# A nanobody and its interface with an Imm33 domain protein

The starting design was a 115-residue nanobody modelled against an Imm33 domain-containing immunity protein from Actinomycetes.

Target sequence: MITFINNAGAAIVSRKIVERTGNIKWMIRDVPLAPQDSGWRVLSDRDTAEYLDDPKNMTVVDFNELCNLEPACIGIYDLPIGSDIQLVVEPDRRRRWFDNKTEKEISFR

Starting nanobody: QLQLVESGGGLVQAGGSMRLSCAASRNGIIIIMGWHRQAPGKQRELVAKIFVGYPEYADSVKGRFTISRDNTKNTVYLQMNSLKVEDTAVYYCAARYIGKGPSYWGQGTQVTVSS

Modelled complex:
């Protein structure tokens, strides 16, 4: 496993992301369930209500696996508990994160 | 419009059980549903929530309360066992919809536990 963030912890993610049948789209950071839990919950652009109603369609991965699939995840890792964000991939492949609470783009220095 | 409707509250003796229900009245993808409560003179506090089968409980209710979700009805339940007088509060249902930002809240249902 390539490590982008030391001791990043685990995330709960849609299996579509791990299986590469959907792309990272929606992320929320919730209170950790255990010491090894980063609090990140990650959903794909292909997830449906029916898919998400079955817990077997979710899996636990190290957050660094997400960073490997989508390097834009590195920059948002430290956002606080309560964060609710979405990834927009532009036609020119530029990645932009938006805060779903404010509806504004998240600025990184 | 996104609406949440609670039911099941009322009066119960200490040591008893009660089940609360909350149904969402609009289509959408709900990623978290849960229950908060507010006792007189206190701040609203989390009781339990569930993210796609992963439940979380306040320490004060662990082992006594169980949250569950009906996959077919957009409905969340709170089974409350071994009720204590300190569980007396208005209980509010909350839901987080994918991409919709803040939680949506129900109107609340009163739960009163008598000694």
């Amino acid at each position: 496993m390539i490590t982008f963030i030391n001791n990043a912890g685990a995330a709960i993610v849609s299996r579509k992301i791990v299986e590469r049948t959907g792309n990272i789209k929606w992320m929320i950071r919730d209170v950790p369930l255990a010491p090894q839990d980063s609090g990140w919950r990650v959903l794909s652009d292909r997830d449906t209500a029916e898919y998400l109603d079955d817990p077997k369609n979710m899996t636990v991965v190290d957050f660094n696996e997400l960073c490997n699939l989508e390097p834009a995840c590195i920059g948002i890792y430290d956002l606080p508990i309560g964060s609710d964000i979405q990834l927009v991939v532009e036609p020119d492949r530029r990645r932009r994160w938006f805060d779903n609470k404010t509806e504004k783009e998240i600025s990184f220095r | 419009q996104l609406q949440l409707v609670e039911s099941g509250g009322g009066l119960v003796q200490a040591g008893g059980s009660m089940r609360l229900s909350c149904a969402a009245s609009r289509n959408g993808i709900i990623i978290i549903m849960g229950w908060h409560r507010q006792a007189p003179g206190k701040q609203r506090e989390l009781v339990a929530k569930i993210f796609v089968g992963y439940p979380e409980y306040a320490d004060s209710v662990k082992g006594r309360f169980t949250i569950s979700r009906d996959n077919t009805k957009n409905t969340v339940y709170l089974q409350m066992n071994s009720l204590k007088v300190e569980d007396t509060a208005v209980y509010y249902c909350a839901a987080r919809y994918i991409g919709k930002g803040p939680s949506y809240w129900g109107q609340g249902t009163q739960v009163t536990v008598s000694s």

Every structure and effect on binding described here came from a computer prediction, not a measurement. Residues are numbered sequentially along each chain, without an antibody numbering scheme.

All three binding loops met the target. In CDR1, I29 lay against target T48 and A49, I31 against I28 and L43, and I32 against I28. In CDR2, F51, V52 and Y54 covered a largely hydrophobic surface, while K49 formed a salt bridge with target D30, with binder E56 nearby. In CDR3, R96 paired with target D84, and I98 rested on target W26 and L43. Framework residues R69 and N71 reached target D53.

Each mutant was compared with the baseline, meaning the best design up to that point.

## CDR2 beside target D30

The first mutation was E to R at position 56, and its predicted effect was to strengthen binding. The glutamate had touched target L33 while holding its negative charge close to target D30. Arginine kept the L33 contact, added V31 and hydrogen-bonded to the backbone of P32. Relief of charge repulsion and the extra packing were both plausible causes. R56 was carried forward.

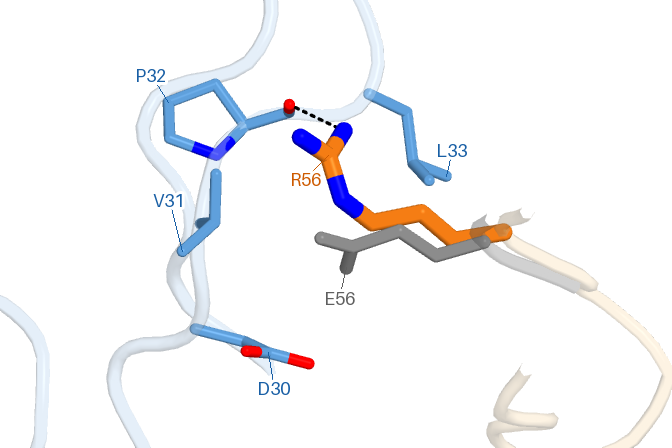
E to R at position 56, with the old side chain in gray, the new one in orange, and target D30, V31, P32 and L33 in blue. In every panel, a dashed line is a polar contact in that particular model; the description keeps to bonds found in a majority of the models.

## Along CDR3

In the model, Y to L at position 97 appeared to leave the nanobody better at binding. Neither residue made consistent contact with the target, so the contacts did not explain the gain. L97 joined the baseline.

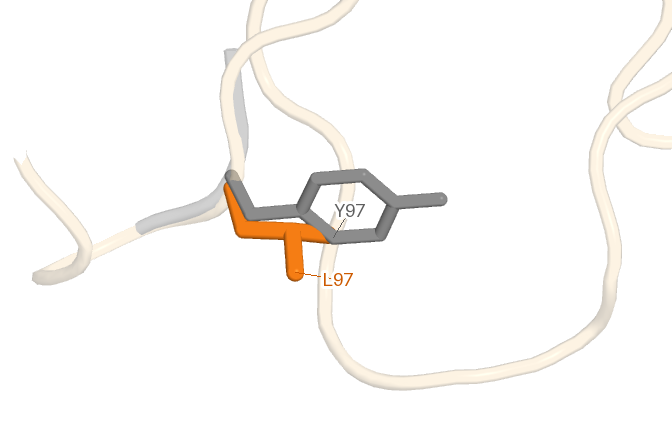
Y to L at position 97, with no target residue near enough to be drawn.

According to the prediction, P to Y at position 102 probably enhanced recognition of the target. Again, neither side chain engaged the target steadily. Replacing proline frees the backbone and might have changed how CDR3 settled, but that was conjecture. Y102 was kept alongside R56 and L97.

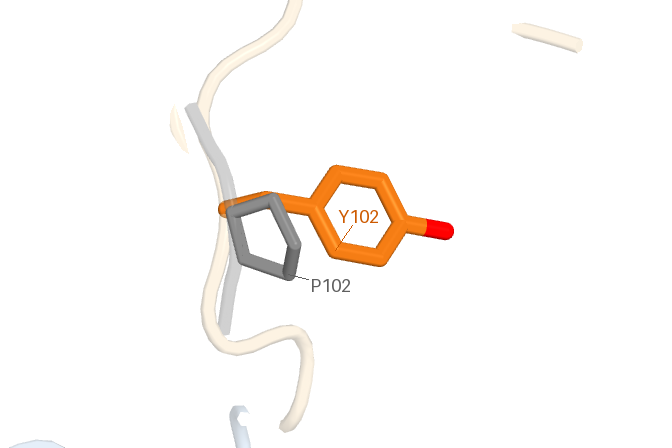
P to Y at position 102, with no target residue within drawing range.

The computed effect of G to R at position 101 was to weaken binding greatly. Glycine had only grazed target D84, N100 and K101. Arginine lay against N100, K101 and E103 and formed a salt bridge with E103, while binder R56 lost contact with target L33. The loop may have needed glycine's small size or flexibility more than it needed new contacts, and G101 stayed.

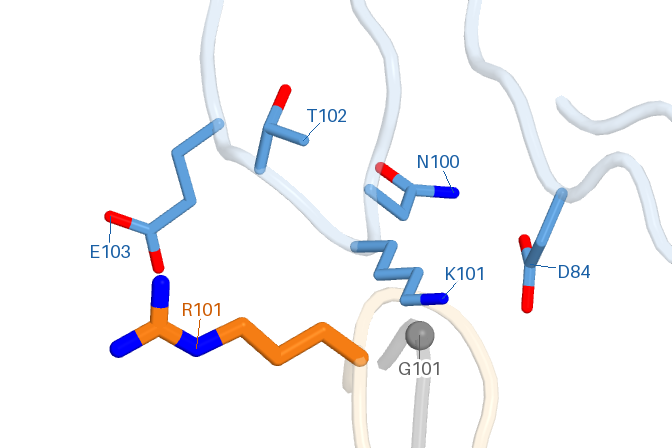
G to R at position 101, with target D84, N100, K101, T102 and E103.

With R to K at position 96, the modelled nanobody seemed no better or worse at binding. Lysine preserved the salt bridge to target D84, as might be expected of another long, positively charged side chain. The baseline retained R96.

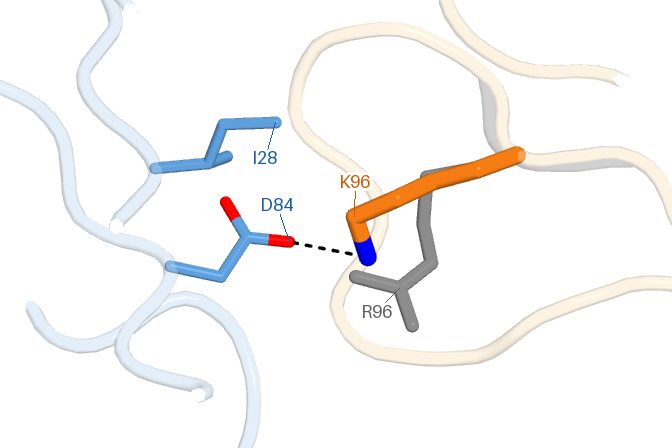
R to K at position 96, with target I28 and D84.

## The target's strands, around I28, L43 and D84

Per the model, F to I at position 51 probably impaired recognition. In the baseline, this CDR2 ring sat against target R41, L43 and M58, whereas isoleucine touched D30 instead. Neighbouring binder V52 also traded target L52 for L43. The smaller, branched side chain apparently could not cover the same surface, and it was not kept.

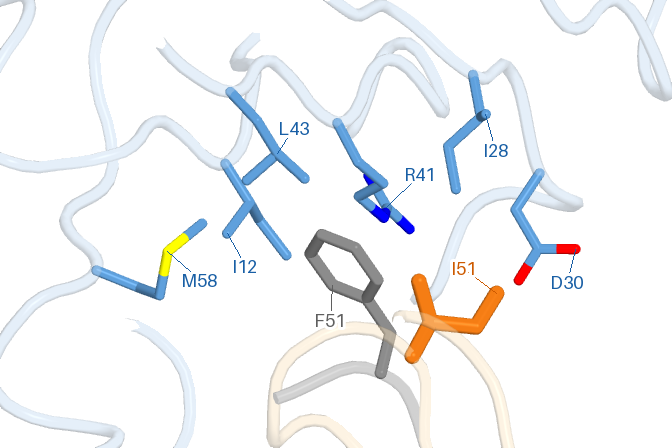
F to I at position 51, with target I12, I28, D30, R41, L43 and M58.

What I to L at position 31 did to predicted binding was weaken it. This CDR1 residue contacted target I28 and L43 in both versions, although binder F51 shifted from target L43 to I12. Leucine matches isoleucine in size but branches farther from the backbone, which suggested that shape mattered here. I31 remained.

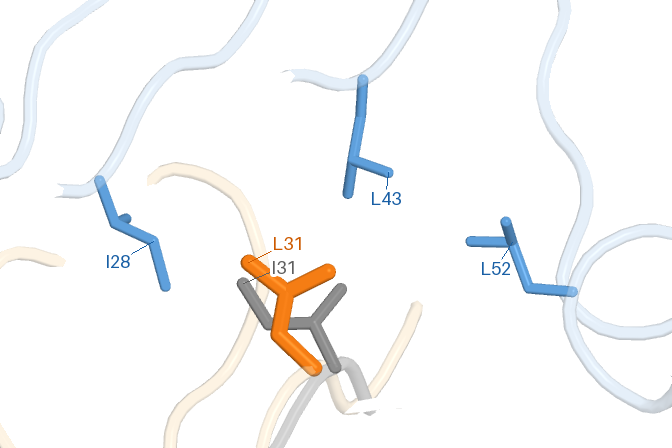
I to L at position 31, with target I28, L43 and L52.

Back in CDR3, R to N at position 96 appeared to leave modelled binding about where it was. Asparagine gave up the salt bridge to target D84 and found no lasting partner, while binder R56 gained a salt bridge to target D30. Either the D84 pairing contributed little or the new one compensated for it. The baseline did not change.

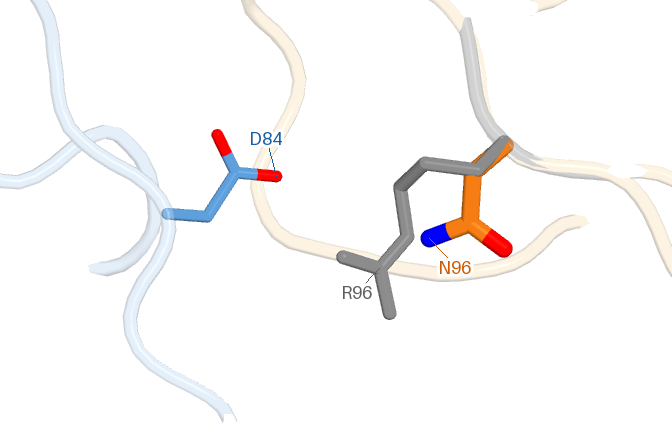
R to N at position 96, with target D84.

The prediction for F to D at position 51 was that recognition probably suffered. Aspartate formed a salt bridge with target R41, but it sacrificed the ring's packing and brought a negative charge close to target D30. Binder V52 also lost target L52, and binder N71 lost its hydrogen bond to the backbone of target D53. Together with the isoleucine mutant, this pointed to a need for a broad hydrophobic side chain, and F51 was retained.

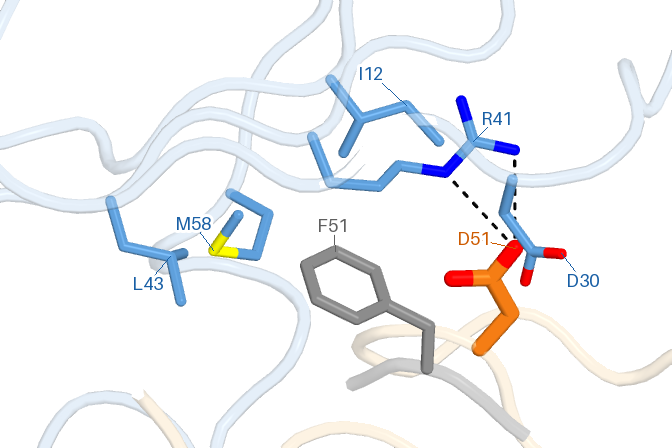
F to D at position 51, with target I12, D30, R41, L43 and M58.

Changing I to K at position 98 weakened predicted binding sharply. Isoleucine had spanned target W26 and L43 from CDR3. Lysine still touched W26 and hydrogen-bonded to the backbone of target S44, but both it and binder F51 lost L43. New contacts from F51 to target I12 and from binder Y54 to target V60 did not rescue the mutant. A charge was probably a poor match for this nonpolar patch, and I98 stayed.

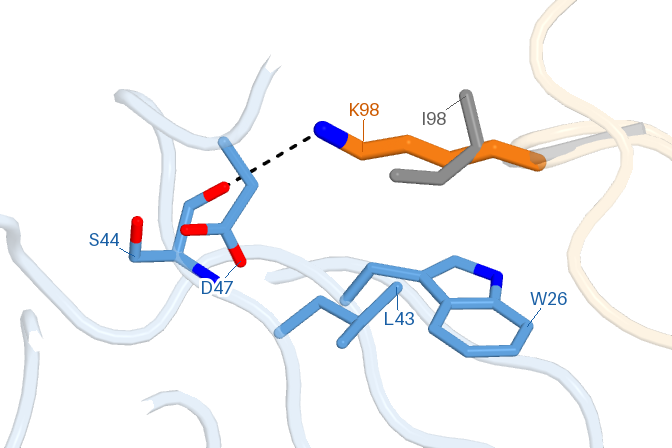
I to K at position 98, with target W26, L43, S44 and D47.

In the model, R to Y at position 96 appeared to make the nanobody a poorer binder. Tyrosine lay against target D84, replacing the salt bridge with a hydrogen bond. Elsewhere, binder R26 gained a salt bridge to target D53 and G101 a backbone hydrogen bond to D84, but F51 and V52 lost target L43 and L52, respectively. Since neutral asparagine had been tolerated, the bulky ring seemed a likelier cause than the missing charge. R96 was kept.

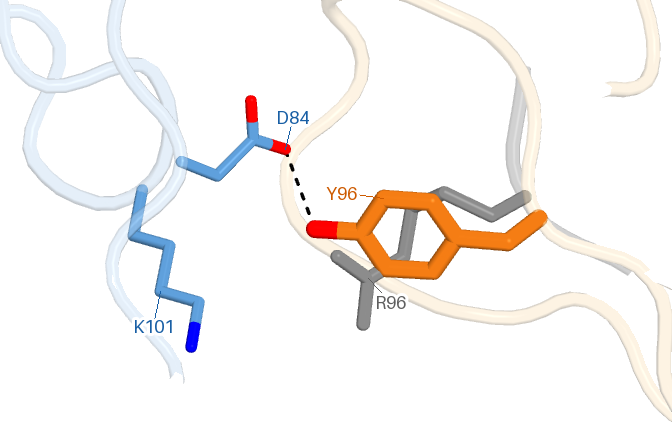
R to Y at position 96, with target D84 and K101.

## Across CDR1 and CDR3

By the model's estimate, I to M at position 31 probably impaired recognition severely. Methionine held neither of isoleucine's contacts with target I28 and L43. CDR1 also seemed to shift: binder I29 lost target T48 and A49, and binder I30 took them up along with D47. In CDR2, Y54 lost target L33. As with leucine, the result suggested that isoleucine's shape helped seat the nanobody, and the mutation was dropped.

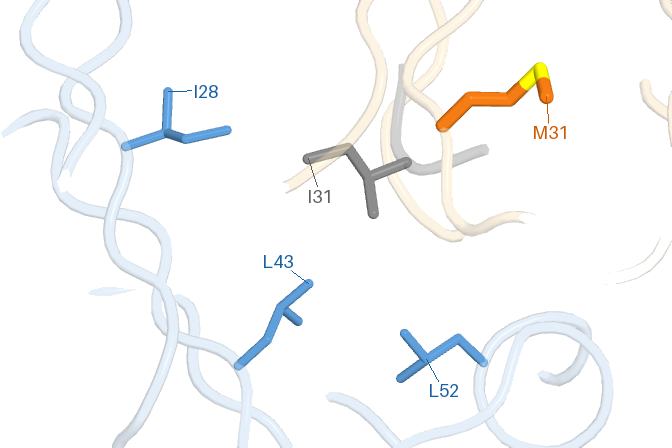
I to M at position 31, with target I28, L43 and L52.

The expected effect of K to S at position 100 was to leave binding much as it was. This CDR3 lysine had only brushed target D84 and N100. Serine still brushed N100, and the backbone of binder G101 gained a hydrogen bond to D84. The lysine's charge seemed dispensable, but with no clear gain the baseline kept K100.

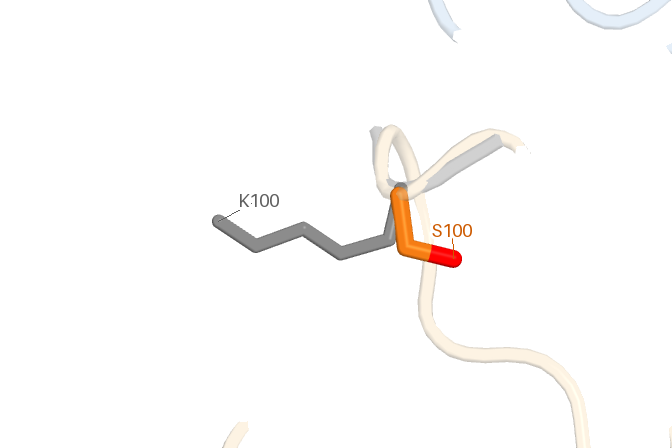
K to S at position 100, with no target residue close enough to be shown.

With I to D at position 29, the modelled nanobody appeared far worse at binding. Isoleucine had rested on target T48 and A49, while aspartate scarcely reached A49. A short, charged side chain presumably could not replace nonpolar packing against these small residues. I29 remained.

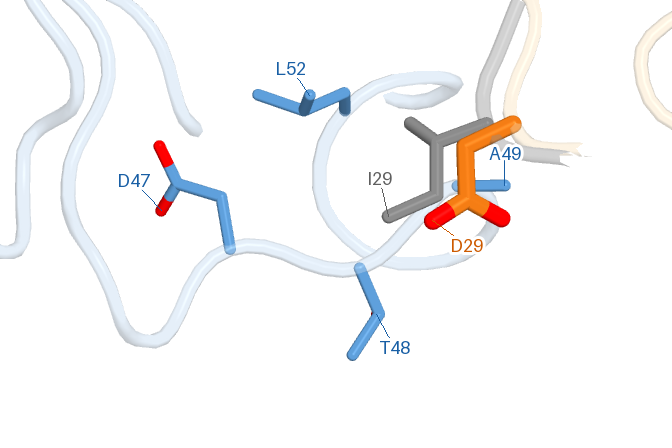
I to D at position 29, with target D47, T48, A49 and L52.

Per the model, G to H at position 101 probably did great harm to recognition. Histidine leaned on target K101 in place of glycine's faint contacts with D84, N100 and K101. Its chemistry differs from arginine's, yet it fared similarly, supporting the inference that this position needed smallness or backbone freedom. G101 was retained.

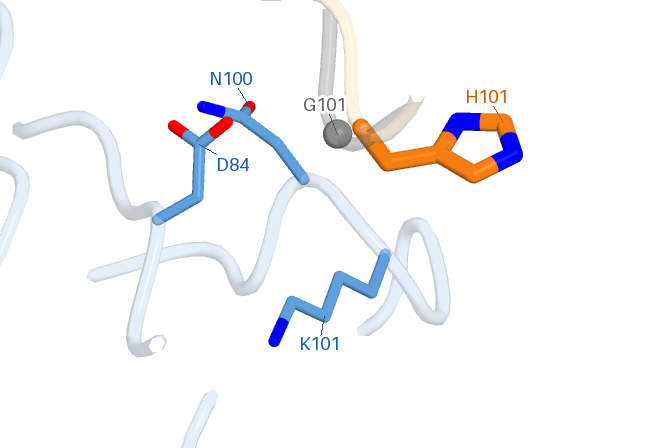
G to H at position 101, with target D84, N100 and K101.

## CDR2 beside target I12 and L33

What Y to D at position 54 did to computed binding was weaken it substantially. Tyrosine had covered target I12 and L33, whereas aspartate only skimmed L33. Binder F51 also lost target L43, and N71 lost its hydrogen bond to the backbone of target D53. Trading an aromatic ring for a charge on a hydrophobic surface was the likely cost, and Y54 stayed.

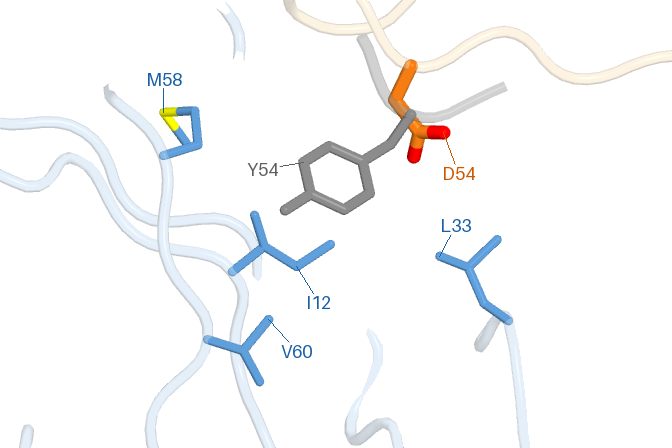
Y to D at position 54, with target I12, L33, M58 and V60.

## The interface as a whole

The best design combined E to R at position 56, Y to L at position 97 and P to Y at position 102. It ranked far above the start in predicted binding, and its interface was modelled with confidence.

Final nanobody: QLQLVESGGGLVQAGGSMRLSCAASRNGIIIIMGWHRQAPGKQRELVAKIFVGYPRYADSVKGRFTISRDNTKNTVYLQMNSLKVEDTAVYYCAARLIGKGYSYWGQGTQVTVSS

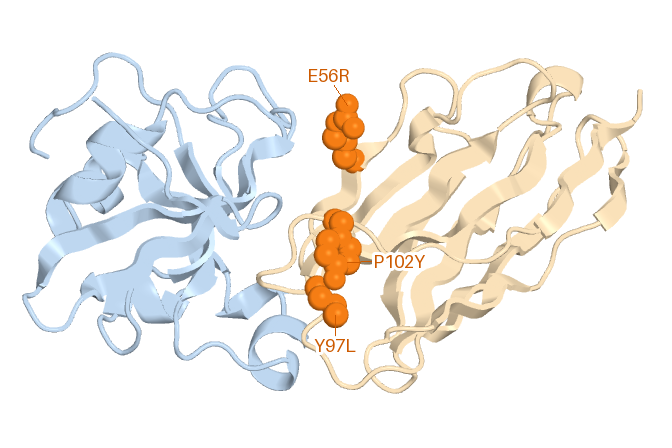
The final complex, with the target in pale blue, the nanobody in pale orange, and the changed side chains R56, L97 and Y102 as orange spheres.

The predictions favored an interface carried by hydrophobic binder residues: I29 on target T48 and A49, I31 on I28 and L43, F51 on R41, L43 and M58, Y54 on I12 and L33, and I98 on W26 and L43. They preferred aromatic rings at positions 51 and 54 and isoleucine at 29, 31 and 98, with even similar side chains falling short at 31. Binder I32, K49, V52 and N71 also contacted the target but were never varied.

Around that core, the predictions favored arginine over glutamate at position 56, glycine at 101, and, for reasons the contacts did not reveal, leucine at 97 and tyrosine at 102. Position 96 accepted arginine, lysine or asparagine, and position 100 lysine or serine. The changes to avoid were charges on the hydrophobic patches, acidic side chains near target D30, tyrosine at 96 and bulk at 101, even when they brought a new salt bridge or hydrogen bond.